The target is a LysR family transcriptional regulator from Nocardioides, possibly a single domain of it: MTPPLTGARLSVSLAEIAAFIALVEHGGFTVAARELHLSQPGFSGRISRLERALGVRLVDRGVRRLTLTAEGRAFLPRARQIIESYAAGASVANG

The starting nanobody (VHH), numbered sequentially along the chain as the target is: QVQLVESGGGLVQAGGSLRLSCAASGATFRIKNITWFRQAPGKEREFVAAVVWSSGSTTYLPSVKGRFTISRDNAKNTVYLQMSSLKPEDTAVYYCGGEFTDPYDPYTFYDYWGQGTQVTVSS

Backbone model:
């Protein structure tokens, strides 16, 4: 049984979830932002908004390094499932 | 530790070509991406091109798109920047940088940078 979704968590966009996945897949803010055709501040804003909506930090930044928090590592497979389900649904709708 | 070493810079006339190399070496690592930046005297560092290692996907600064090509050699952990139709405005120190992971901690990304190679384009 999953807890019910509430207001702030329902405000999360697919774009914000996709930004988190891209950050992990491409290995950092600079390349991920470019892959999504965003400025680096715009990309960083998507990550921050996702974190605020979920009420957790997903990434920690240090000097010359970036790591996923425990929450980020736990969320990542769920983030992928959300995008995959949307893509599957969108593919049917266009078919 | 990862070391990045750039090579291939030099003096070339406008319209000419150069090929830069960025070789990654060191202890056990996995490359996530390699990125070229450039910096002219008195100017801010500027993104030029990047390659994502897993997919081979590439991204370019608009002003160099069509003139520069980034490529990789996975076996040598080396990235190349083929620069063609060079202009005086391309004169800069070119740096390669990259994000790397430890195979035993794939969720932590480390940044490493080279020392740069000078490219001078004369008219």
């Amino acid at each position: 049984m999953t807890p019910p979704l509430t207001g702030a968590r329902l405000s999360v966009s697919l774009a914000e979830i996709a930004a988190f996945i891209a950050l992990v897949e491409h290995g950092g803010f600079t390349v991920a932002a470019r892959e999504l055709h965003l400025s680096q501040p715009g990309f960083s804003g998507r990550i921050s908004r996702l974190e605020r909506a979920l009420g957790v930090r997903l990434v920690d930044r240090g000097v010359r390094r970036l790591t996923l928090t425990a929450e980020g590592r736990a969320f990542l497979p769920r983030a992928r499932q959300i995008i995959e389900s949307y893509a599957a649904g969108a593919s049917v709708a266009n078919g | 530790q990862v070391q990045l070493v750039e090579s291939g810079g030099g003096l070339v006339q406008a319209g000419g070509s150069l090929r830069l190399s960025c070789a990654a070496s060191g202890a056990t690592f996995r490359i996530k991406n390699i990125t070229w930046f450039r910096q002219a005297p008195g100017k801010e560092r500027e993104f030029v091109a990047a390659v994502v290692w897993s997919s081979g996907s590439t991204t370019y600064l608009p002003s160099v798109k069509g003139r520069f090509t980034i490529s990789r050699d996975n076996a040598k952990n080396t990235v190349y920047l083929q620069m063609s139709s060079l202009k005086p405005e391309d004169t800069a120190v070119y740096y390669c940088g990259g994000e790397f992971t430890d195979p035993y901690d794939p969720y932590t990304f480390y940044d490493y940078w080279g020392q740069g190679t000078q490219v001078t384009v004369s008219s």

All structures and effects here come from a structure prediction model and its interface score, and none has been confirmed by experiment.

The first trial, K32->E in CDR1, is predicted to diminish binding. In the parent sequence, K32 donates a hydrogen bond to the backbone of target V24 and rests against target G27. Glutamate cannot donate to a backbone carbonyl, and it brings a negative charge close to target E25, either of which could account for the loss. The model cannot place this variant reliably on the target, so its new contacts are unknown. K32 stays.

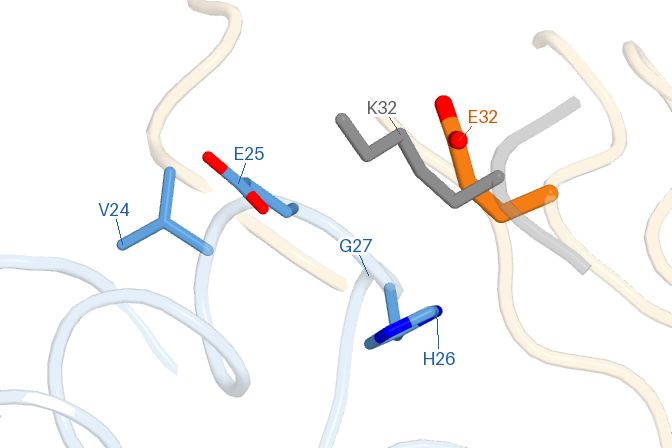
K32->E beside target V24, E25, H26 and G27, with the old side chain in gray, the new one in orange and the target's residues in blue. The close-ups each come from a single predicted structure, whose polar contacts are dashed; the text counts only contacts that most of the models share.

With A50->G in CDR2, the modelled interaction gets weaker. The alanine only grazes target V31, and the glycine variant has no dependable docked position. So light a contact hardly explains the result, though the methyl group may fill a small hydrophobic gap or steady the binder's own strand. The parent sequence is unchanged.

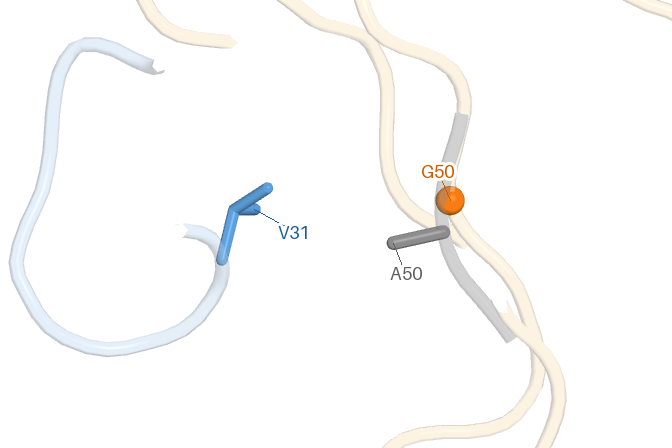
A50->G next to target V31.

T108->Q in CDR3 is computed to be strongly unfavorable. Binder T108 both hydrogen-bonds to target T67 and lies against it, in a stretch of CDR3 that pairs with a target strand. Glutamine can also form hydrogen bonds, but its polar group sits farther out, and it lacks the beta branch that suits an extended backbone. The variant's placement is uncertain, so a poor geometric fit is only an inference. Threonine is retained.

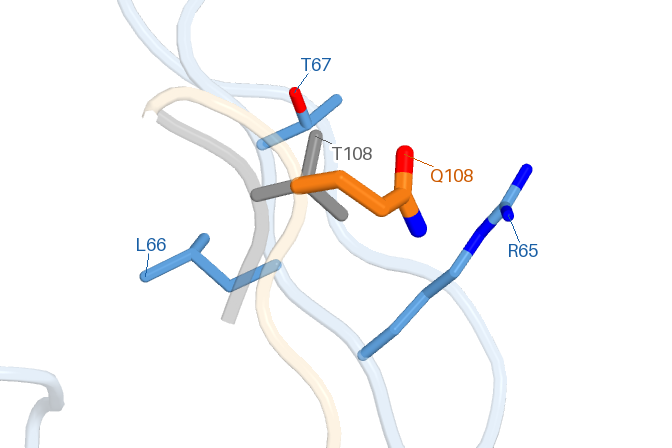
T108->Q, overlaid on the parent pose, with target R65, L66 and T67.

The triple mutation N33->D/T58->V/Y110->D is far inferior by the score. In the parent sequence, N33 hydrogen-bonds to the backbone of target H26 and touches target V31, Y110 leans on target R65, and T58 has no persistent contact. Aspartate at 33 gives up the amide's hydrogen-bond donor, while aspartate at 110 trades a broad ring for a short acid. No reliable complex emerges, and the loss cannot be assigned to any one mutation. All three are dropped.

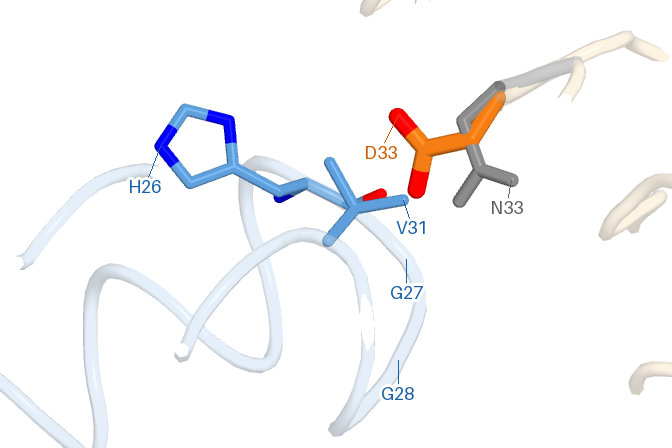
N33->D, overlaid on the parent pose, with target H26, G27, G28 and V31.

Predicted binding is much weaker with N33->F. Phenylalanine might seem a reasonable neighbor for target V31, but it cannot replace the asparagine's hydrogen bond to the backbone of target H26. Its ring may also be too large for a site so close to the target's main chain. The model finds no convincing way to dock the variant, and N33 remains.

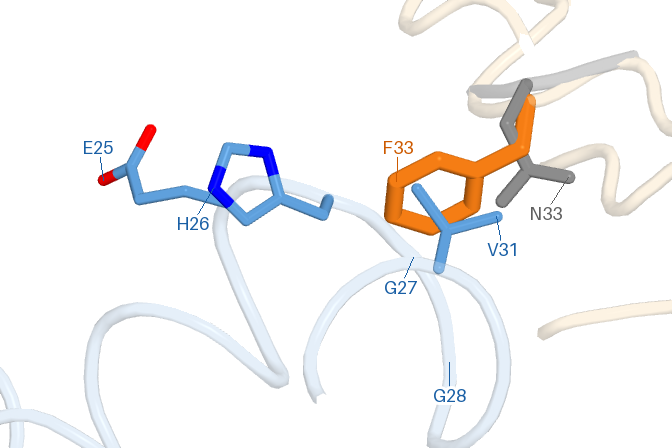
N33->F, overlaid on the parent pose, with target E25, H26, G27, G28 and V31.

T108->D is predicted to diminish binding sharply, and the binding mode becomes uncertain. Aspartate is close to threonine in size, and target R65 is nearby, yet this does not compensate. As with glutamine, the likely cost is the loss of a branched side chain that offers target T67 both a hydroxyl and a nonpolar surface. The mutation is discarded.

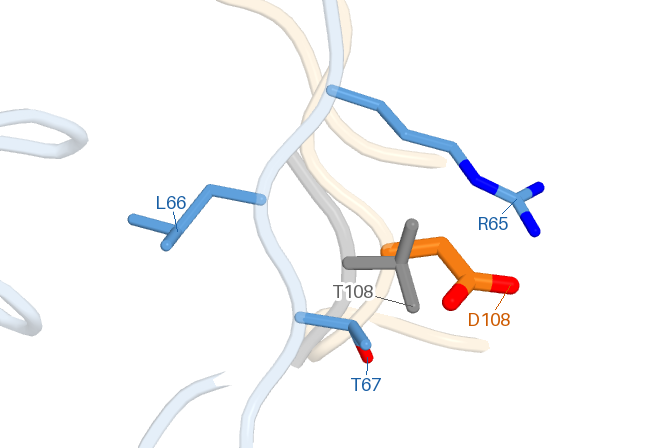
T108->D, overlaid on the parent pose, with target R65, L66 and T67.

N33->R is computed to be unfavorable, though less so than phenylalanine. Arginine has hydrogen-bond donors, but they sit at the end of a long chain and probably cannot reach the backbone of target H26 as the asparagine does. The variant is not docked with enough certainty to check this. Taken together, the substitutions at binder position 33 suggest a need for a compact, neutral donor, and asparagine is kept.

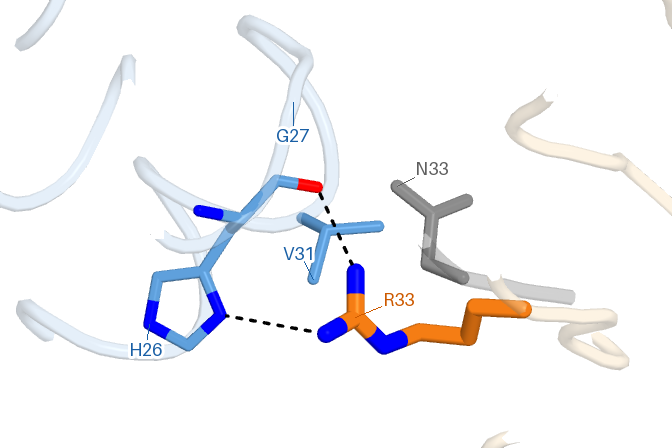
N33->R near target H26, G27 and V31.

The modelled interaction gets much weaker with F109->E in CDR3. The parent's phenylalanine nestles against target V24, G27 and L66, while its backbone hydrogen-bonds to the backbone of that leucine. Glutamate could in principle keep the backbone bond, but it would put a charge into a nonpolar patch, where shedding water is costly. The variant has no well-defined position on the target and is set aside.

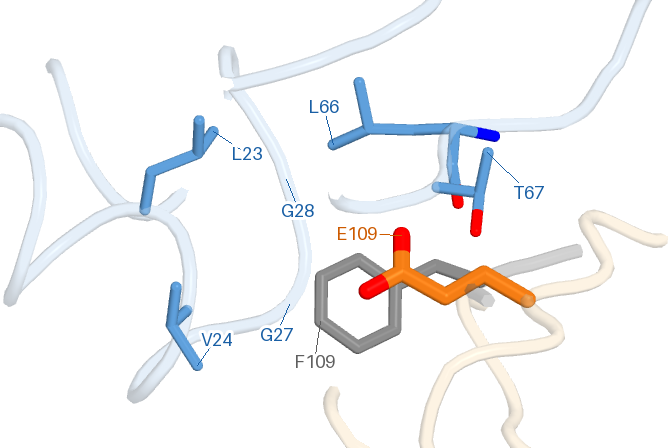
F109->E, overlaid on the parent pose, with target L23, V24, G27, G28, L66 and T67.

For S54->L/S57->R/Y107->L, predicted binding is far weaker. In CDR2 of the parent sequence, S54 just brushes target E25 and S57 hydrogen-bonds to target E35. Y107 in CDR3 does more: its backbone hydrogen-bonds to target T67 and L68, and the residue lies against target L68 and R73. Losing that ring is a plausible cause, but the mutations come together and the variant's contacts cannot be resolved. None is carried forward.

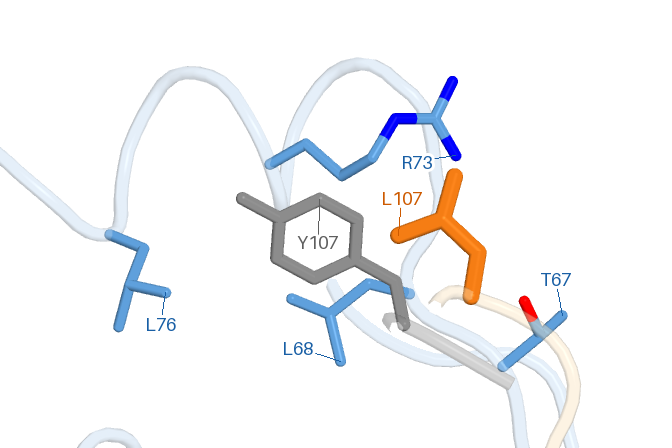
Y107->L, overlaid on the parent pose, with target T67, L68, R73 and L76.

F109->K is far inferior by the score and leaves the complex poorly defined. Lysine's aliphatic stem is apparently no substitute for a ring against target V24, G27 and L66. Since both a negative and a positive residue fare badly at binder position 109, the patch seems to need nonpolar bulk. The parent sequence stands.

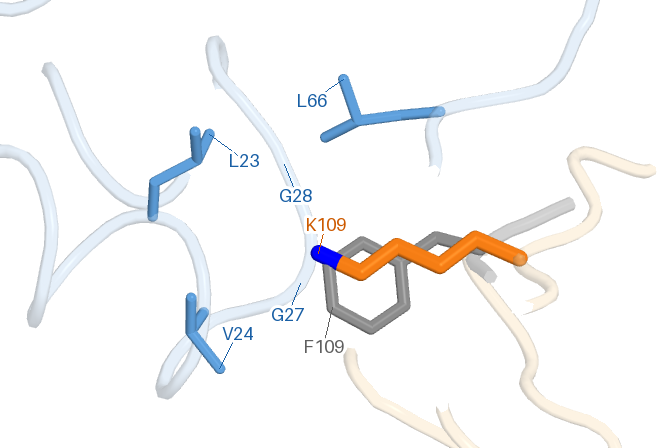
F109->K, overlaid on the parent pose, with target L23, V24, G27, G28 and L66.

S57->R on its own leaves predicted binding essentially unchanged. The serine's hydrogen bond to target E35 becomes a salt bridge with the same residue. That gain may be offset by the cost of desolvating and immobilizing a long charged side chain. The result also suggests that the earlier triple owed its loss mainly to S54->L, Y107->L or both. With no advantage to the arginine, S57 stays.

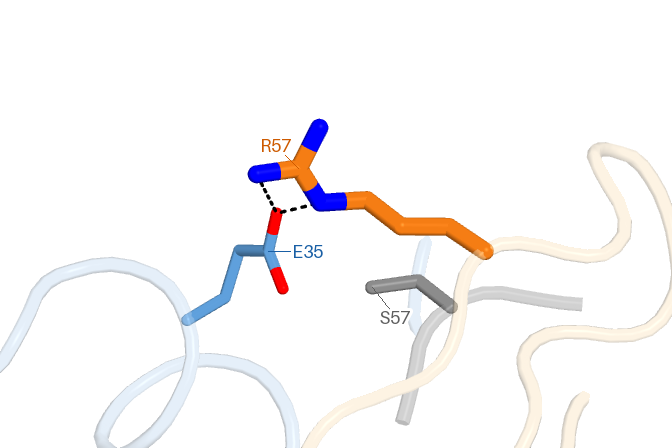
S57->R beside target E35.

Y107->A is computed to be highly unfavorable. Alanine could still make the backbone hydrogen bonds to target T67 and L68, but it has almost no side chain to lay against target L68 and R73, and the model no longer settles on a binding mode. This single mutation shows that the tyrosine side chain matters to the prediction, probably by covering those residues and holding the backbone in register. Y107 is retained.

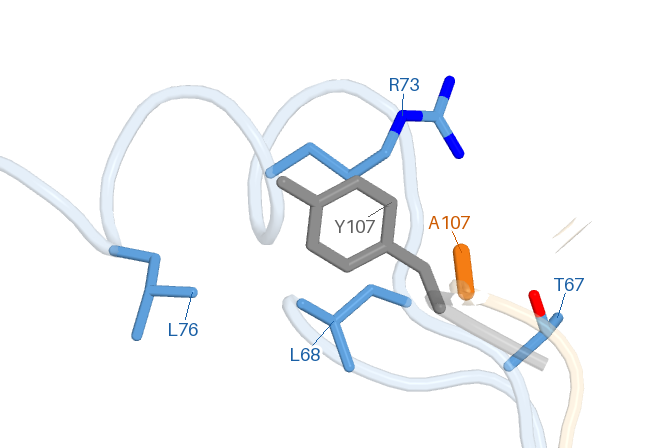
Y107->A, overlaid on the parent pose, with target T67, L68, R73 and L76.

T108->M/F109->A/Y110->V is predicted to diminish binding greatly. It removes the hydroxyl that bonds to target T67, the ring against target V24, G27 and L66, and the ring beside target R65. The new residues are all nonpolar, so hydrophobicity alone does not appear to be enough along this strand. Their contacts are undetermined and their separate effects unknown, and the set is rejected.

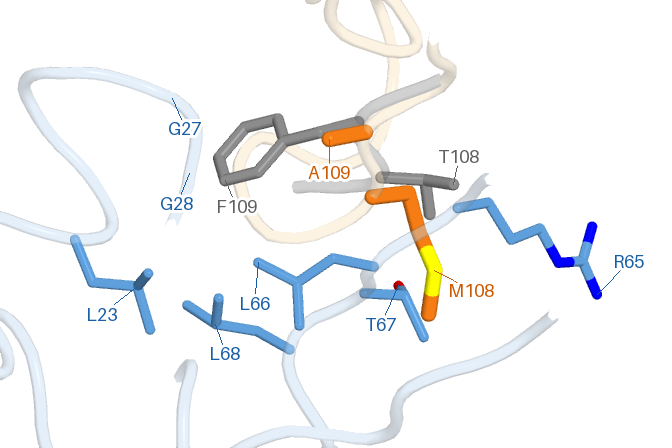
F109->A and T108->M, overlaid on the parent pose, with target L23, G27, G28, R65, L66, T67 and L68.

F109->W is predicted to boost binding. Tryptophan keeps the backbone hydrogen bond with target L66 and still sits against target G27 and L66, although the contact with target V24 drops out in this model. The contacts alone do not explain the gain. The larger flat ring may cover the patch more fully, particularly over the glycine, which has no side chain to obstruct it. This fits the poor showing of glutamate and lysine here, and W109 enters the parent sequence.

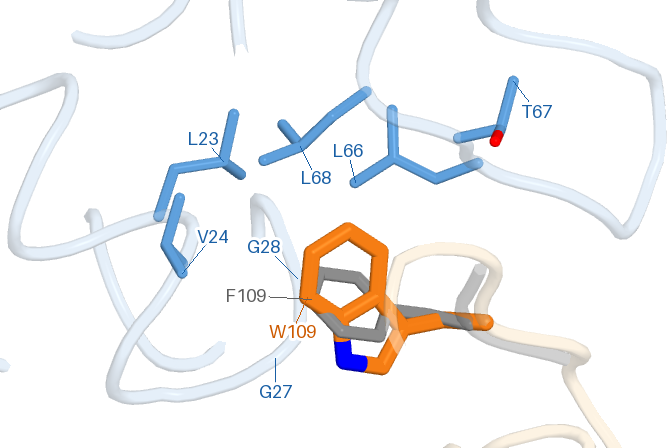
F109->W among target L23, V24, G27, G28, L66, T67 and L68.

With D111->Q in CDR3, the modelled interaction gets stronger. Both residues touch target R64 and pair with it backbone to backbone. Elsewhere, binder D105 loses a salt bridge to target R73, so the contacts give no clear reason for the improvement. The aspartate forms no salt bridge with target R64 despite being next to it, and a longer, neutral side chain may simply be easier to accommodate. The parent sequence now carries W109 and Q111.

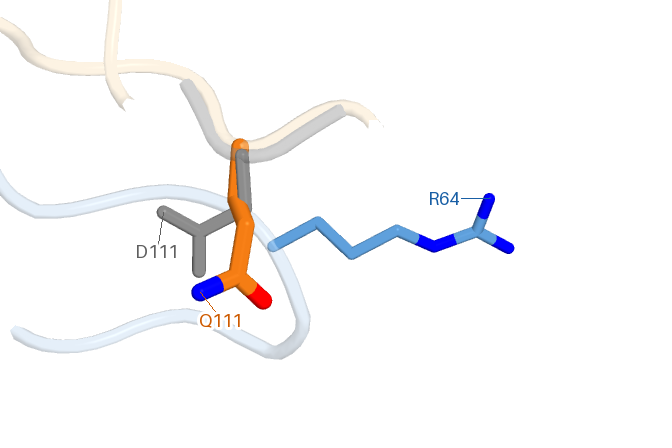
D111->Q next to target R64.

I31->V/W53->I/S55->K is about level with the parent sequence by the score. Binder positions 31 and 53 make no lasting contact before or after, while K55 gains a salt bridge to target E25 where the serine had no steady partner. The bridge from binder D105 to target R73 also returns, and binder W109 loses a contact with target L68. These effects may cancel, but as at position 57, an added salt bridge comes with no net predicted gain. The mutations are not adopted.

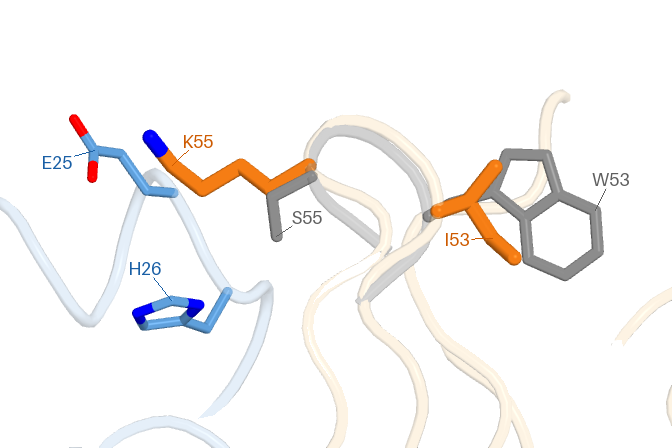
S55->K and W53->I with target E25 and H26.

Predicted binding is stronger with E99->A/Y110->E/Q111->Y, all in CDR3. E99 touches target G27 and hydrogen-bonds to the backbone of target G28, whereas A99 only skims the former. E110 keeps the tyrosine's contact with target R65 and adds a salt bridge to it. Y111 preserves the backbone pairing with target R64, extends its contact across target R64, R65 and L66, and gains a hydrogen bond to the backbone of target G27. The smaller alanine may make room for this ring.

Beyond the mutated sites, binder K32 gains a hydrogen bond to the backbone of target E25 and a contact with target H26, and binder D105 again bridges to target R73. No variant isolates any of the three mutations, so the credit belongs to the set, which is carried forward.

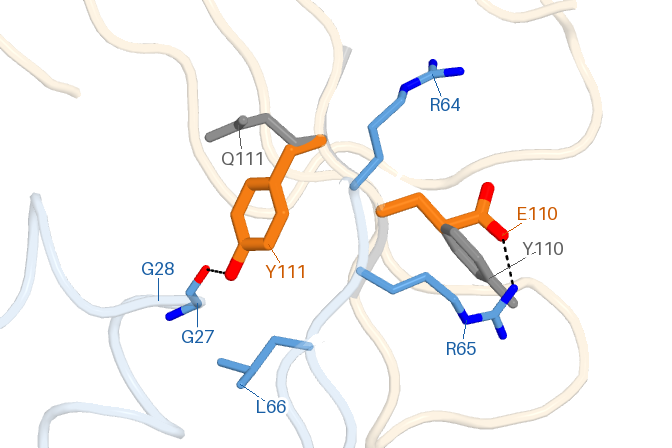
Q111->Y and Y110->E with target G27, G28, R64, R65 and L66.

The best design overall is E99->A/F109->W/Y110->E/D111->Y relative to the start. It is far superior to the starting nanobody by the score, and its predicted interface is of moderate confidence.

Final sequence: QVQLVESGGGLVQAGGSLRLSCAASGATFRIKNITWFRQAPGKEREFVAAVVWSSGSTTYLPSVKGRFTISRDNAKNTVYLQMSSLKPEDTAVYYCGGAFTDPYDPYTWEYYWGQGTQVTVSS

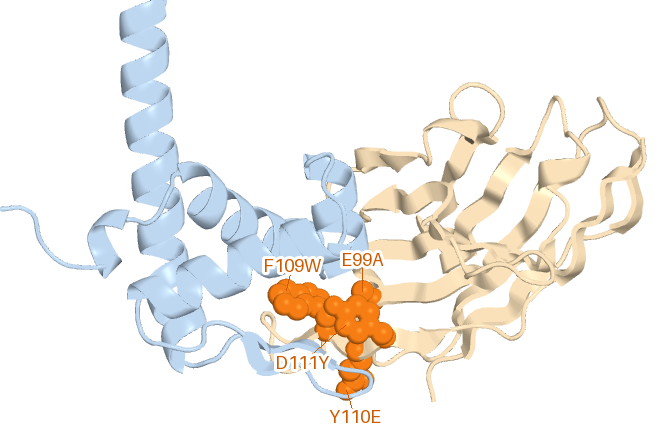
The whole final complex, with the target in pale blue, the binder in pale orange and the side chains that differ from the start as orange spheres.

Against this target, the predictions favor a CDR3 that runs alongside target residues R64 to L68, pairing with their backbone through binder positions 107, 109 and 111. They favor tyrosine at 107 against target L68, R73 and L76, threonine at 108 against target T67, and a large aromatic at 109 over target V24, G27 and L66, with tryptophan ahead of phenylalanine. At 111, glutamine is preferred to aspartate. Tyrosine there does better still when accompanied by alanine at 99 and by glutamate at 110, which faces target R65.

Outside CDR3, the predictions favor K32 and a compact N33 as donors to the target backbone around E25 and H26, and alanine over glycine at 50, beside target V31. In the final model, binder S57 and T59 hydrogen-bond to target E35, V52 meets target H26, and framework residues F37 and F47 cover target T30, with F47 also reaching target R34. Of these, only 57 is varied, and it tolerates arginine.

The changes to avoid, by these predictions, are a charge at binder position 109, trimming away the ring at 107, glutamine or aspartate at 108, a bulky residue at 33 and a charge reversal at 32. Extra salt bridges from CDR2 to target E25 or E35 bring no computed benefit in the variants tried, and the predicted gains all come from CDR3.